The binder covers a helix and the neighbouring strands and loops on a universal stress protein from Sphaerotilaceae, a surface that mixes charged side chains with exposed hydrophobic ones. It is an antibody Fv, numbered sequentially along each chain rather than by an antibody convention. Nothing here is measured in a laboratory: structures and outcomes alike are computed.

Target sequence: DHPMNTALIPIDGSSSSLRALAFALHALRGRPDAQIHVLNVQAPLLHPWPGKLVSPDMIDAELRSDGEKLLVQAEIMALAAGIGSVAHVSIGAAAQEITAYAAKHGCDVIVMGTRGMGAVANLVVGSVAQRVVHLATVPVTLVK

Starting design: VH: EVQLVESGGGLVQPGGSLRLSCAASEFTFDYHKMSWVRQAPGKGLEWVSVIDGERATSYADSVKGRFTISRDNSKNTLYLQMNSLRAEDTGVYYCARYSLNALDYWGQGTLVTVSS VL: DIQMTQSPSSLSASVGDRVTITCQASQDIKNAVNWYQQKPGKAPKLLIFDASSLHTGVPSRFSASGSGTDFTFTISSLQPEDIATYYCHQFFNVHETFGQGTRLEIK

Predicted starting complex, target first:
Amino acid sequence: DHPMNTALIPIDGSSSSLRALAFALHALRGRPDAQIHVLNVQAPLLHPWPGKLVSPDMIDAELRSDGEKLLVQAEIMALAAGIGSVAHVSIGAAAQEITAYAAKHGCDVIVMGTRGMGAVANLVVGSVAQRVVHLATVPVTLVK
Amino acid sequence: EVQLVESGGGLVQPGGSLRLSCAASEFTFDYHKMSWVRQAPGKGLEWVSVIDGERATSYADSVKGRFTISRDNSKNTLYLQMNSLRAEDTGVYYCARYSLNALDYWGQGTLVTVSS
Amino acid sequence: DIQMTQSPSSLSASVGDRVTITCQASQDIKNAVNWYQQKPGKAPKLLIFDASSLHTGVPSRFSASGSGTDFTFTISSLQPEDIATYYCHQFFNVHETFGQGTRLEIK
Repeated sequence: DHPMNTALIPIDGSSSSLRALAFALHALRGRPDAQIHVLNVQAPLLHPWPGKLVSPDMIDAELRSDGEKLLVQAEIMALAAGIGSVAHVSIGAAAQEITAYAAKHGCDVIVMGTRGMGAVANLVVGSVAQRVVHLATVPVTLVK
Repeated sequence: EVQLVESGGGLVQPGGSLRLSCAASEFTFDYHKMSWVRQAPGKGLEWVSVIDGERATSYADSVKGRFTISRDNSKNTLYLQMNSLRAEDTGVYYCARYSLNALDYWGQGTLVTVSS
Repeated sequence: DIQMTQSPSSLSASVGDRVTITCQASQDIKNAVNWYQQKPGKAPKLLIFDASSLHTGVPSRFSASGSGTDFTFTISSLQPEDIATYYCHQFFNVHETFGQGTRLEIK
């Protein structure tokens, strides 16, 4: 039997993603060895400014800094709950990075919001969530 | 460039108290968890404590109840209040910043000596 | 608390050698390990985070791998400036710990 001890929560700065984190923290409270992984996925910069003297390393650093800022509240929530956390920023396609991360790090479940920052108003489930459900090899919990 | 400057170390008798400070600059202090890590002379690193931007904390068992980590975000300053000091608390105390789960910048350290 | 046991405690190697340091956790900690370098008289410096990821500006001769309880840190071709003590660090739970350190010397 494999109890749910390690949850992956994608965080994009939306209230929906933070509600998903709150749900996961509550579900895991009091479990020995419970761990939360919070992942922000930054889109790669597809069209750098022409003629600007910006190295690829500087672009990566800026994207990672932006992702770290979005993870601050998540890290605060995890420490307040007394639950160990792993925070990570990836650059790539959101659904692919989320599902690859879960497999690589042995996460038991993905817990995510039904909508992200760019959700269409009359859709129940956003495009990233739909693709994660399609690609994932572990249970996916969607939180409204 | 990120700067962390510790101060407040010195010689103190067993049972005494000491307060360390760490002045932080060149980054957004509130966004980062902060840690104290100590190193006894000739020995390895020992994690002491962590505090986040909303002042939640965790402590190593060896210092729990005696040491208090705190921060003043308006002054970009991290503190460590050390009470009931023991000889085994002797060492260099480093202030360190987290980037996510790793300590990516460290100060120069401040020496604390607990001796009769 | 989770204990992190490093091996060896010290070693000497020649420039150009492949150097391997191991760290064993007292329980499964997934990938929650970082590696640090501390040169004599200096503060520690982050090399590897999240078990295998190279920190910005760290030379590619440094690498690390592992998950669960067994972690390995490797210098593929030892350089004179690599004289240091190396530490693993677990962050699996809110009570973080370091390994006892591995002192590396050039011989």

At the start, the heavy chain lies along the target's helix from Glu68 to Ala80, and its CDR-H3 loop reaches the strand carrying Val86 and Ala87. The light chain meets that strand too and extends to target Asp33, Gln35 and His105. Each candidate is built on, and compared with, the parent sequence, meaning the best design so far.

The short version for heavy-chain D52E, E54L, S99V and L100M together: likely much worse binding. In the parent sequence, heavy-chain Asp52 and Glu54 rest on target Ile76, heavy-chain Ser99 hydrogen-bonds to target Glu68, and heavy-chain Leu100 lies against target Glu68 and Ala87. Valine cannot supply serine's hydroxyl, but the candidate has no reliable modelled placement, and no single replacement can be blamed.

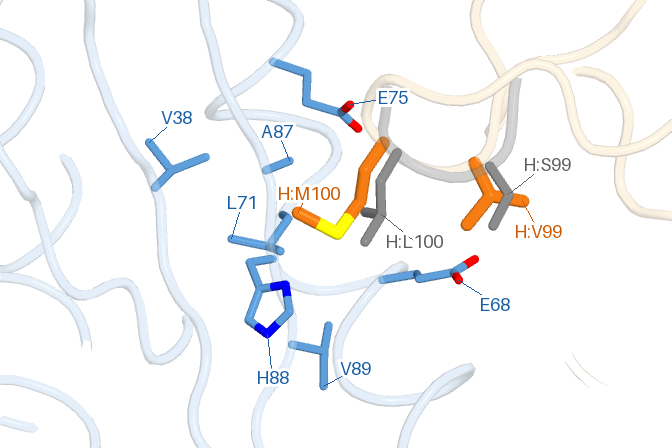
Heavy-chain L100M and S99V are overlaid on the parent's pose near target Glu68, Leu71 and Ala87, with old side chains gray, new ones orange and target residues blue. Throughout, dashed lines are the polar contacts of just the one model drawn; only those that persist from model to model count as bonds in the text.

On this prediction, heavy-chain L100N would make binding far weaker. Leucine spans the target's helix and strand at Glu68 and Ala87, whereas asparagine leaves the binder's position uncertain. A shorter, polar side chain probably gives up hydrophobic packing here.

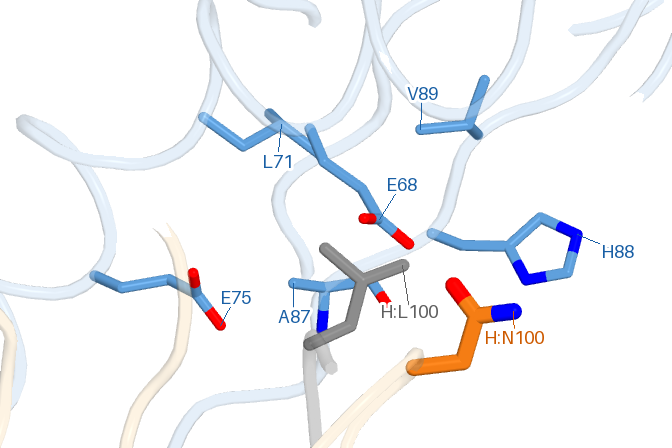
Heavy-chain L100N is shown with target Glu68, Leu71 and Ala87.

For heavy-chain L100F, computed binding shows a large loss relative to the parent sequence. No dependable contacts replace leucine's with target Glu68 and Ala87. Phenylalanine is also hydrophobic, which suggests that shape matters and that a rigid ring fits poorly.

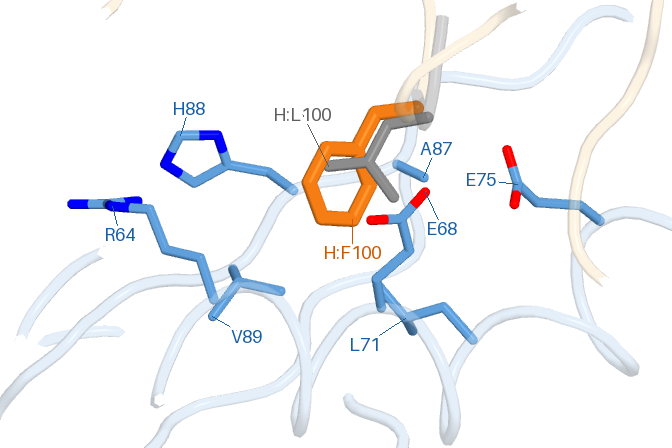
Heavy-chain L100F appears among target Arg64, Glu68 and Ala87.

After heavy-chain L100Y, the predicted affinity is much lower. Tyrosine's hydroxyl could in principle reach target Glu68, but no trustworthy complex emerges. As with phenylalanine, the ring may be too bulky for the space leucine fills.

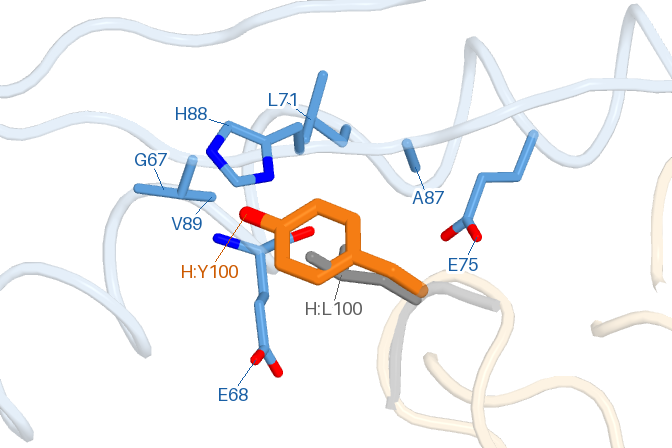
Heavy-chain L100Y is overlaid on the parent's pose beside target Gly67, Glu68 and Ala87.

In brief, heavy-chain S99Y with light-chain F92E likely binds much worse, and its orientation is unresolved. Tyrosine may crowd the spot where serine bonds to target Glu68. Glutamate removes a ring resting on target Asp33 and Gln35 and could repel the aspartate. Either or both could be responsible.

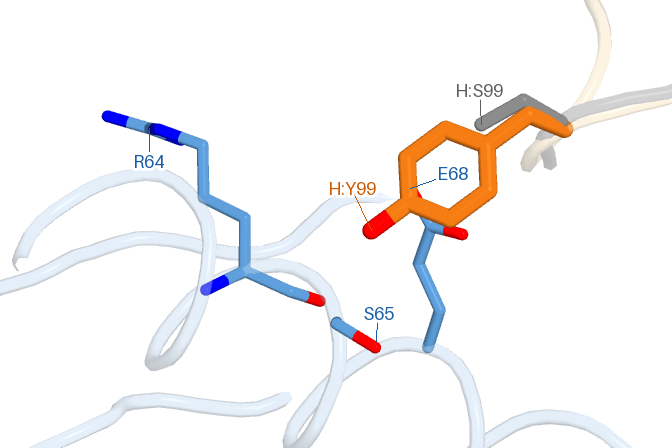
Heavy-chain S99Y is superimposed on the parent's pose near target Arg64, Ser65 and Glu68.

As modelled, heavy-chain S99R would weaken binding greatly. Exchanging serine's hydrogen bond to target Glu68 for a salt bridge is chemically plausible, yet no settled arrangement is found. The position may have room only for a small side chain.

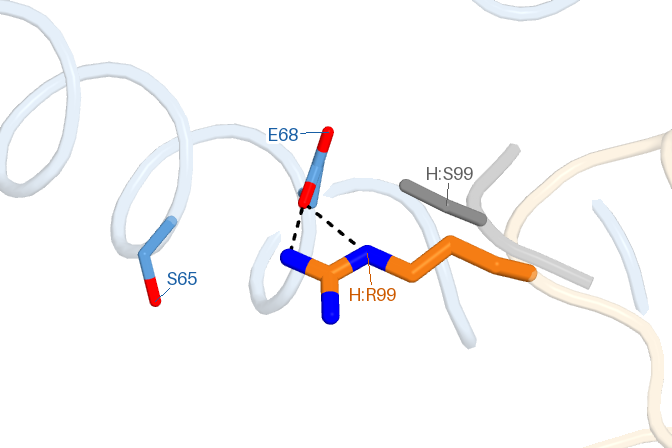
Heavy-chain S99R is shown beside target Ser65 and Glu68.

With heavy-chain L100V, predicted binding falls far below that of the parent sequence. Its new contacts cannot be assigned. Valine is shorter than leucine and branches next to the backbone, so it may fail to reach across target Glu68 and Ala87.

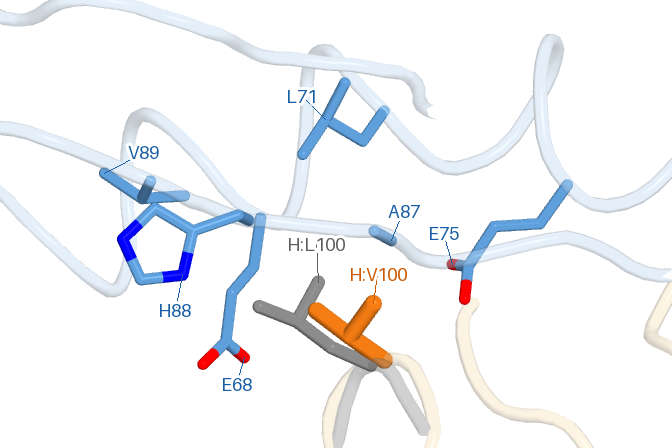
Heavy-chain L100V is laid onto the parent's pose with target Glu68, Leu71 and Ala87.

After heavy-chain L100M alone, the expected affinity is lower, though the drop is milder than for the other replacements here. Flexible, nonpolar methionine may come closest to imitating leucine against target Glu68 and Ala87, but it too leaves the placement in doubt. The steeper loss in the earlier combination suggests that its companions there add a cost.

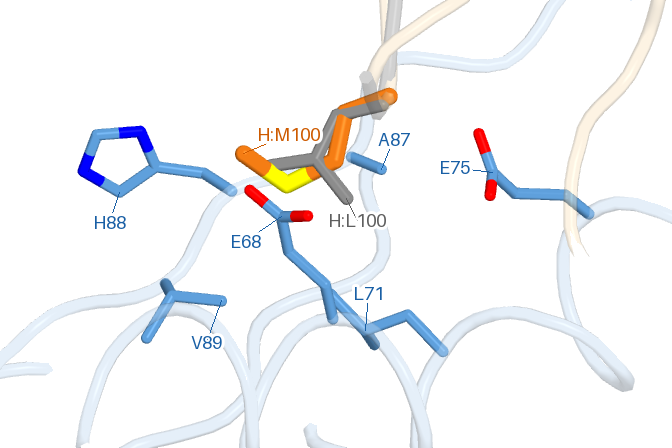
Heavy-chain L100M appears with target Glu68, Ala87 and Val89.

The short version for light-chain N31K with F92K: likely far worse binding. In the parent sequence, the asparagine meets target His105 and the phenylalanine covers target Asp33 and Gln35. Neither lysine can be placed reliably. Any attraction to the aspartate seems insufficient to offset the disturbed packing, although the two effects cannot be separated.

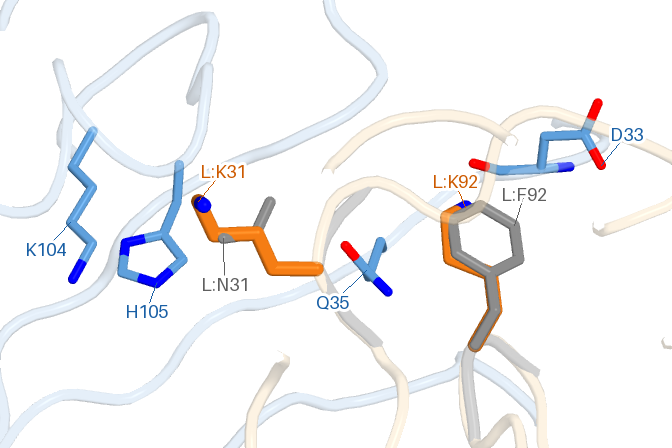
Light-chain F92K and N31K are overlaid on the parent's pose near target Asp33, Gln35, Lys104 and His105.

On this prediction, heavy-chain Y31W would make binding much weaker. Tyrosine lies against target Lys69, while tryptophan yields no convincing complex. The larger ring or the missing hydroxyl could be the cause, and the contacts do not distinguish them.

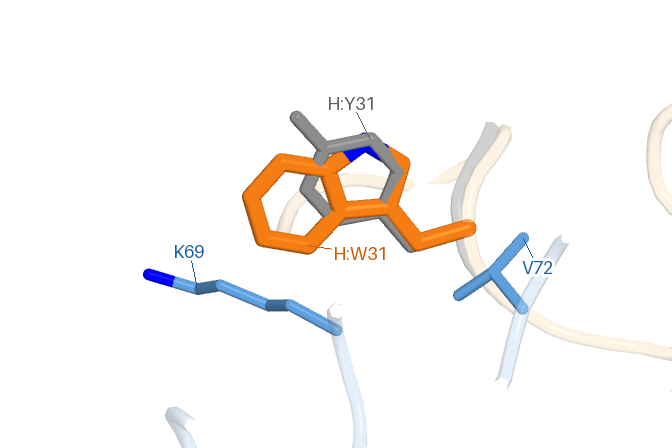
Heavy-chain Y31W is superimposed on the parent's pose beside target Lys69 and Val72.

For heavy-chain D52T, computed binding shows a large gain over the parent sequence. Aspartate and threonine both sit against target Ile76 and Leu79, so the partners are unchanged. The likely difference is chemical: stripping water from a carboxylate on a hydrophobic patch is costly, whereas threonine is neutral and offers a methyl group. D52T is carried forward.

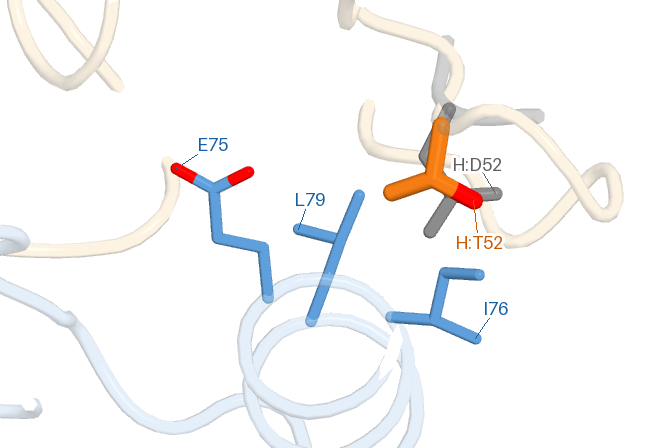
Heavy-chain D52T is shown with target Glu75, Ile76 and Leu79.

After heavy-chain V50M and N101G with light-chain F91Y and F92A, the predicted affinity is much lower. In the parent sequence, heavy-chain Val50 touches target Leu79, heavy-chain Asn101 bonds to the backbone of target Ala87, and the two phenylalanines cover target Val86, Asp33 and Gln35. The candidate has no dependable position. Glycine and alanine remove contacting side chains, a plausible cost, but all four replacements remain suspects.

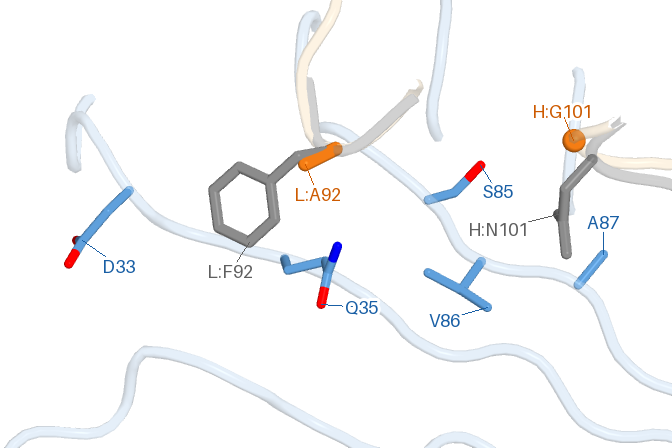
Light-chain F92A and heavy-chain N101G are laid onto the parent's pose near target Asp33, Gln35, Val86 and Ala87.

In brief, light-chain F91Y alone likely binds much worse. The ring rests on target Val86 before and after, so the contacts do not explain the loss. The added hydroxyl may be buried without a partner.

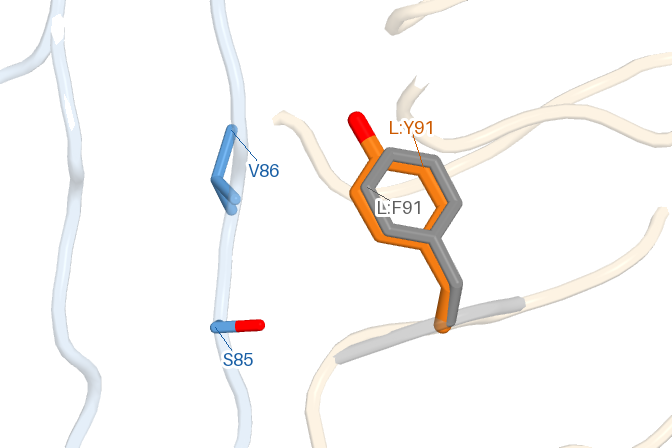
Light-chain F91Y appears beside target Ser85 and Val86.

As modelled, heavy-chain H32R, E54G and S58A with light-chain V33L would make binding stronger. Where histidine only grazes target Glu68, arginine forms a salt bridge, and alanine settles against target Leu79, which serine hardly reaches. Heavy-chain position 54 stays marginal to target Ile76, and light-chain position 33 has no consistent target contact either way. The charge pair and added packing are plausible contributors, though neither is isolated. All four replacements join the parent sequence.

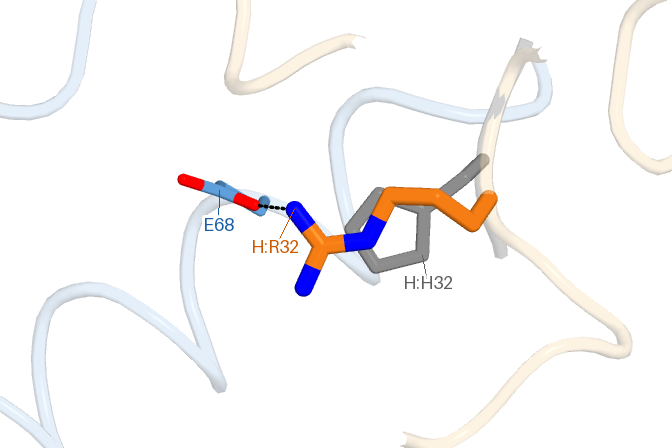
Heavy-chain H32R is shown with target Glu68.

For heavy-chain A56V with light-chain A32T, the predicted result is a gain in binding over the parent sequence. Valine contacts target Leu79 and Ala80, where alanine meets Ile76 and Leu79. Threonine brushes target Val86 as well as Gln35, which the light-chain alanine already skims. Elsewhere, heavy-chain Leu100 gains a backbone hydrogen bond to target Glu68. The Fv may be seated more snugly, with credit going to the pair, and both are kept.

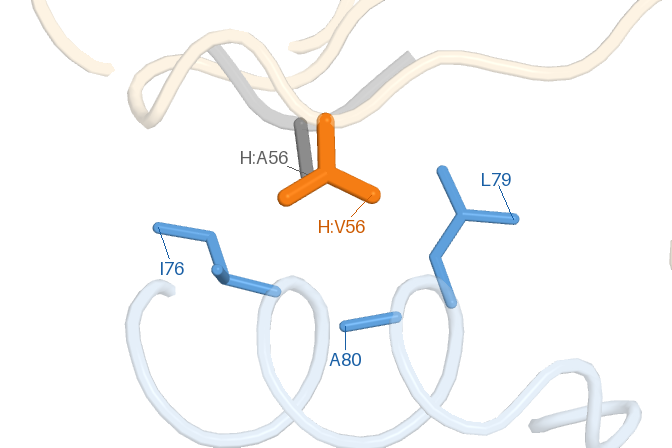
Heavy-chain A56V appears among target Ile76, Leu79 and Ala80.

After heavy-chain R32Y and G53W with light-chain Q27H and K30H, the expected affinity is lower. Tryptophan gains packing against target Val72, but tyrosine gives up the salt bridge to target Glu68, and the histidines lose hydrogen bonds to target Asp33 and Thr6, respectively. The backbone hydrogen bond between heavy-chain Leu100 and target Glu68 also disappears. These polar losses probably outweigh the new contact, and the parent sequence stands.

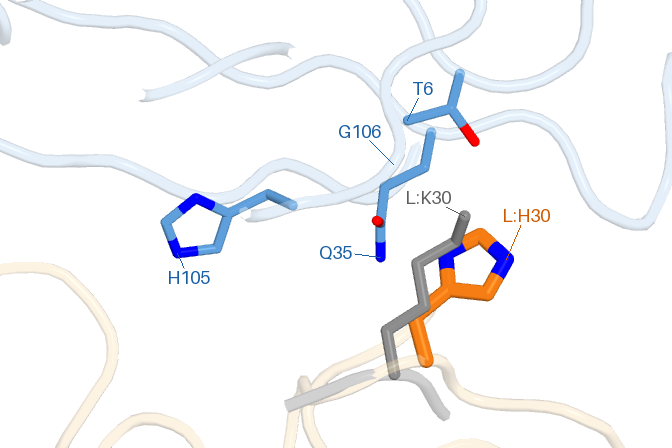
Light-chain K30H is shown with target Thr6, Gln35 and His105.

The best design overall carries heavy-chain H32R, D52T, E54G, A56V and S58A with light-chain A32T and V33L. It has a confidently modelled interface and is predicted to bind far better than the starting design.

Final design: VH: EVQLVESGGGLVQPGGSLRLSCAASEFTFDYRKMSWVRQAPGKGLEWVSVITGGRVTAYADSVKGRFTISRDNSKNTLYLQMNSLRAEDTGVYYCARYSLNALDYWGQGTLVTVSS VL: DIQMTQSPSSLSASVGDRVTITCQASQDIKNTLNWYQQKPGKAPKLLIFDASSLHTGVPSRFSASGSGTDFTFTISSLQPEDIATYYCHQFFNVHETFGQGTRLEIK

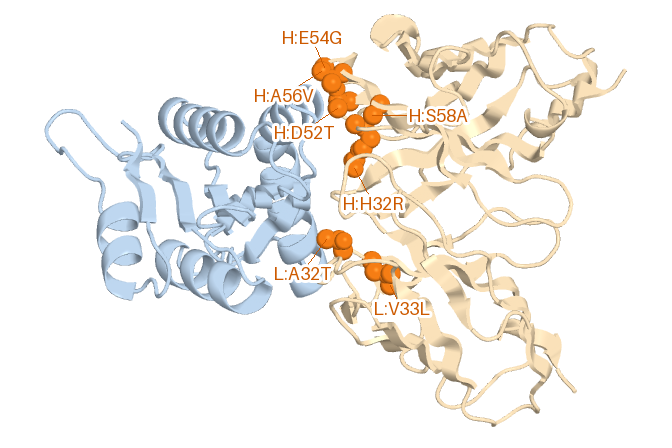
The whole final complex shows the target in pale blue and the binder in pale orange, with side chains that differ from the start as orange spheres.

The predictions favor compact, uncharged side chains over the target's hydrophobic patch at Ile76, Leu79 and Ala80, supplied here by heavy-chain Val50, Thr52 and Val56. Threonine in place of aspartate is the one gain traced to a single replacement. Along the rest of the helix, the favored design pairs heavy-chain Arg32 and Lys33 with target Glu68 and Glu75, and lays heavy-chain Tyr31 across target Lys69 and Val72.

Where helix meets strand, the predictions prefer a small serine at heavy-chain position 99 and leucine at 100, with heavy-chain Asn101 bonding to the target's backbone. On the light chain, they favor Phe91 against target Val86 and Phe92 against target Asp33 and Gln35, with hydrogen bonds from light-chain Gln27 and Lys30. Support for heavy-chain Asn101 and light-chain Gln27, Lys30 and Phe92 comes only from contacts and combined replacements. The choices to avoid, on these predictions, are aspartate at heavy-chain position 52, bulk at 99, tryptophan at 31, any of the tested substitutes for leucine at 100, and a hydroxyl on light-chain Phe91.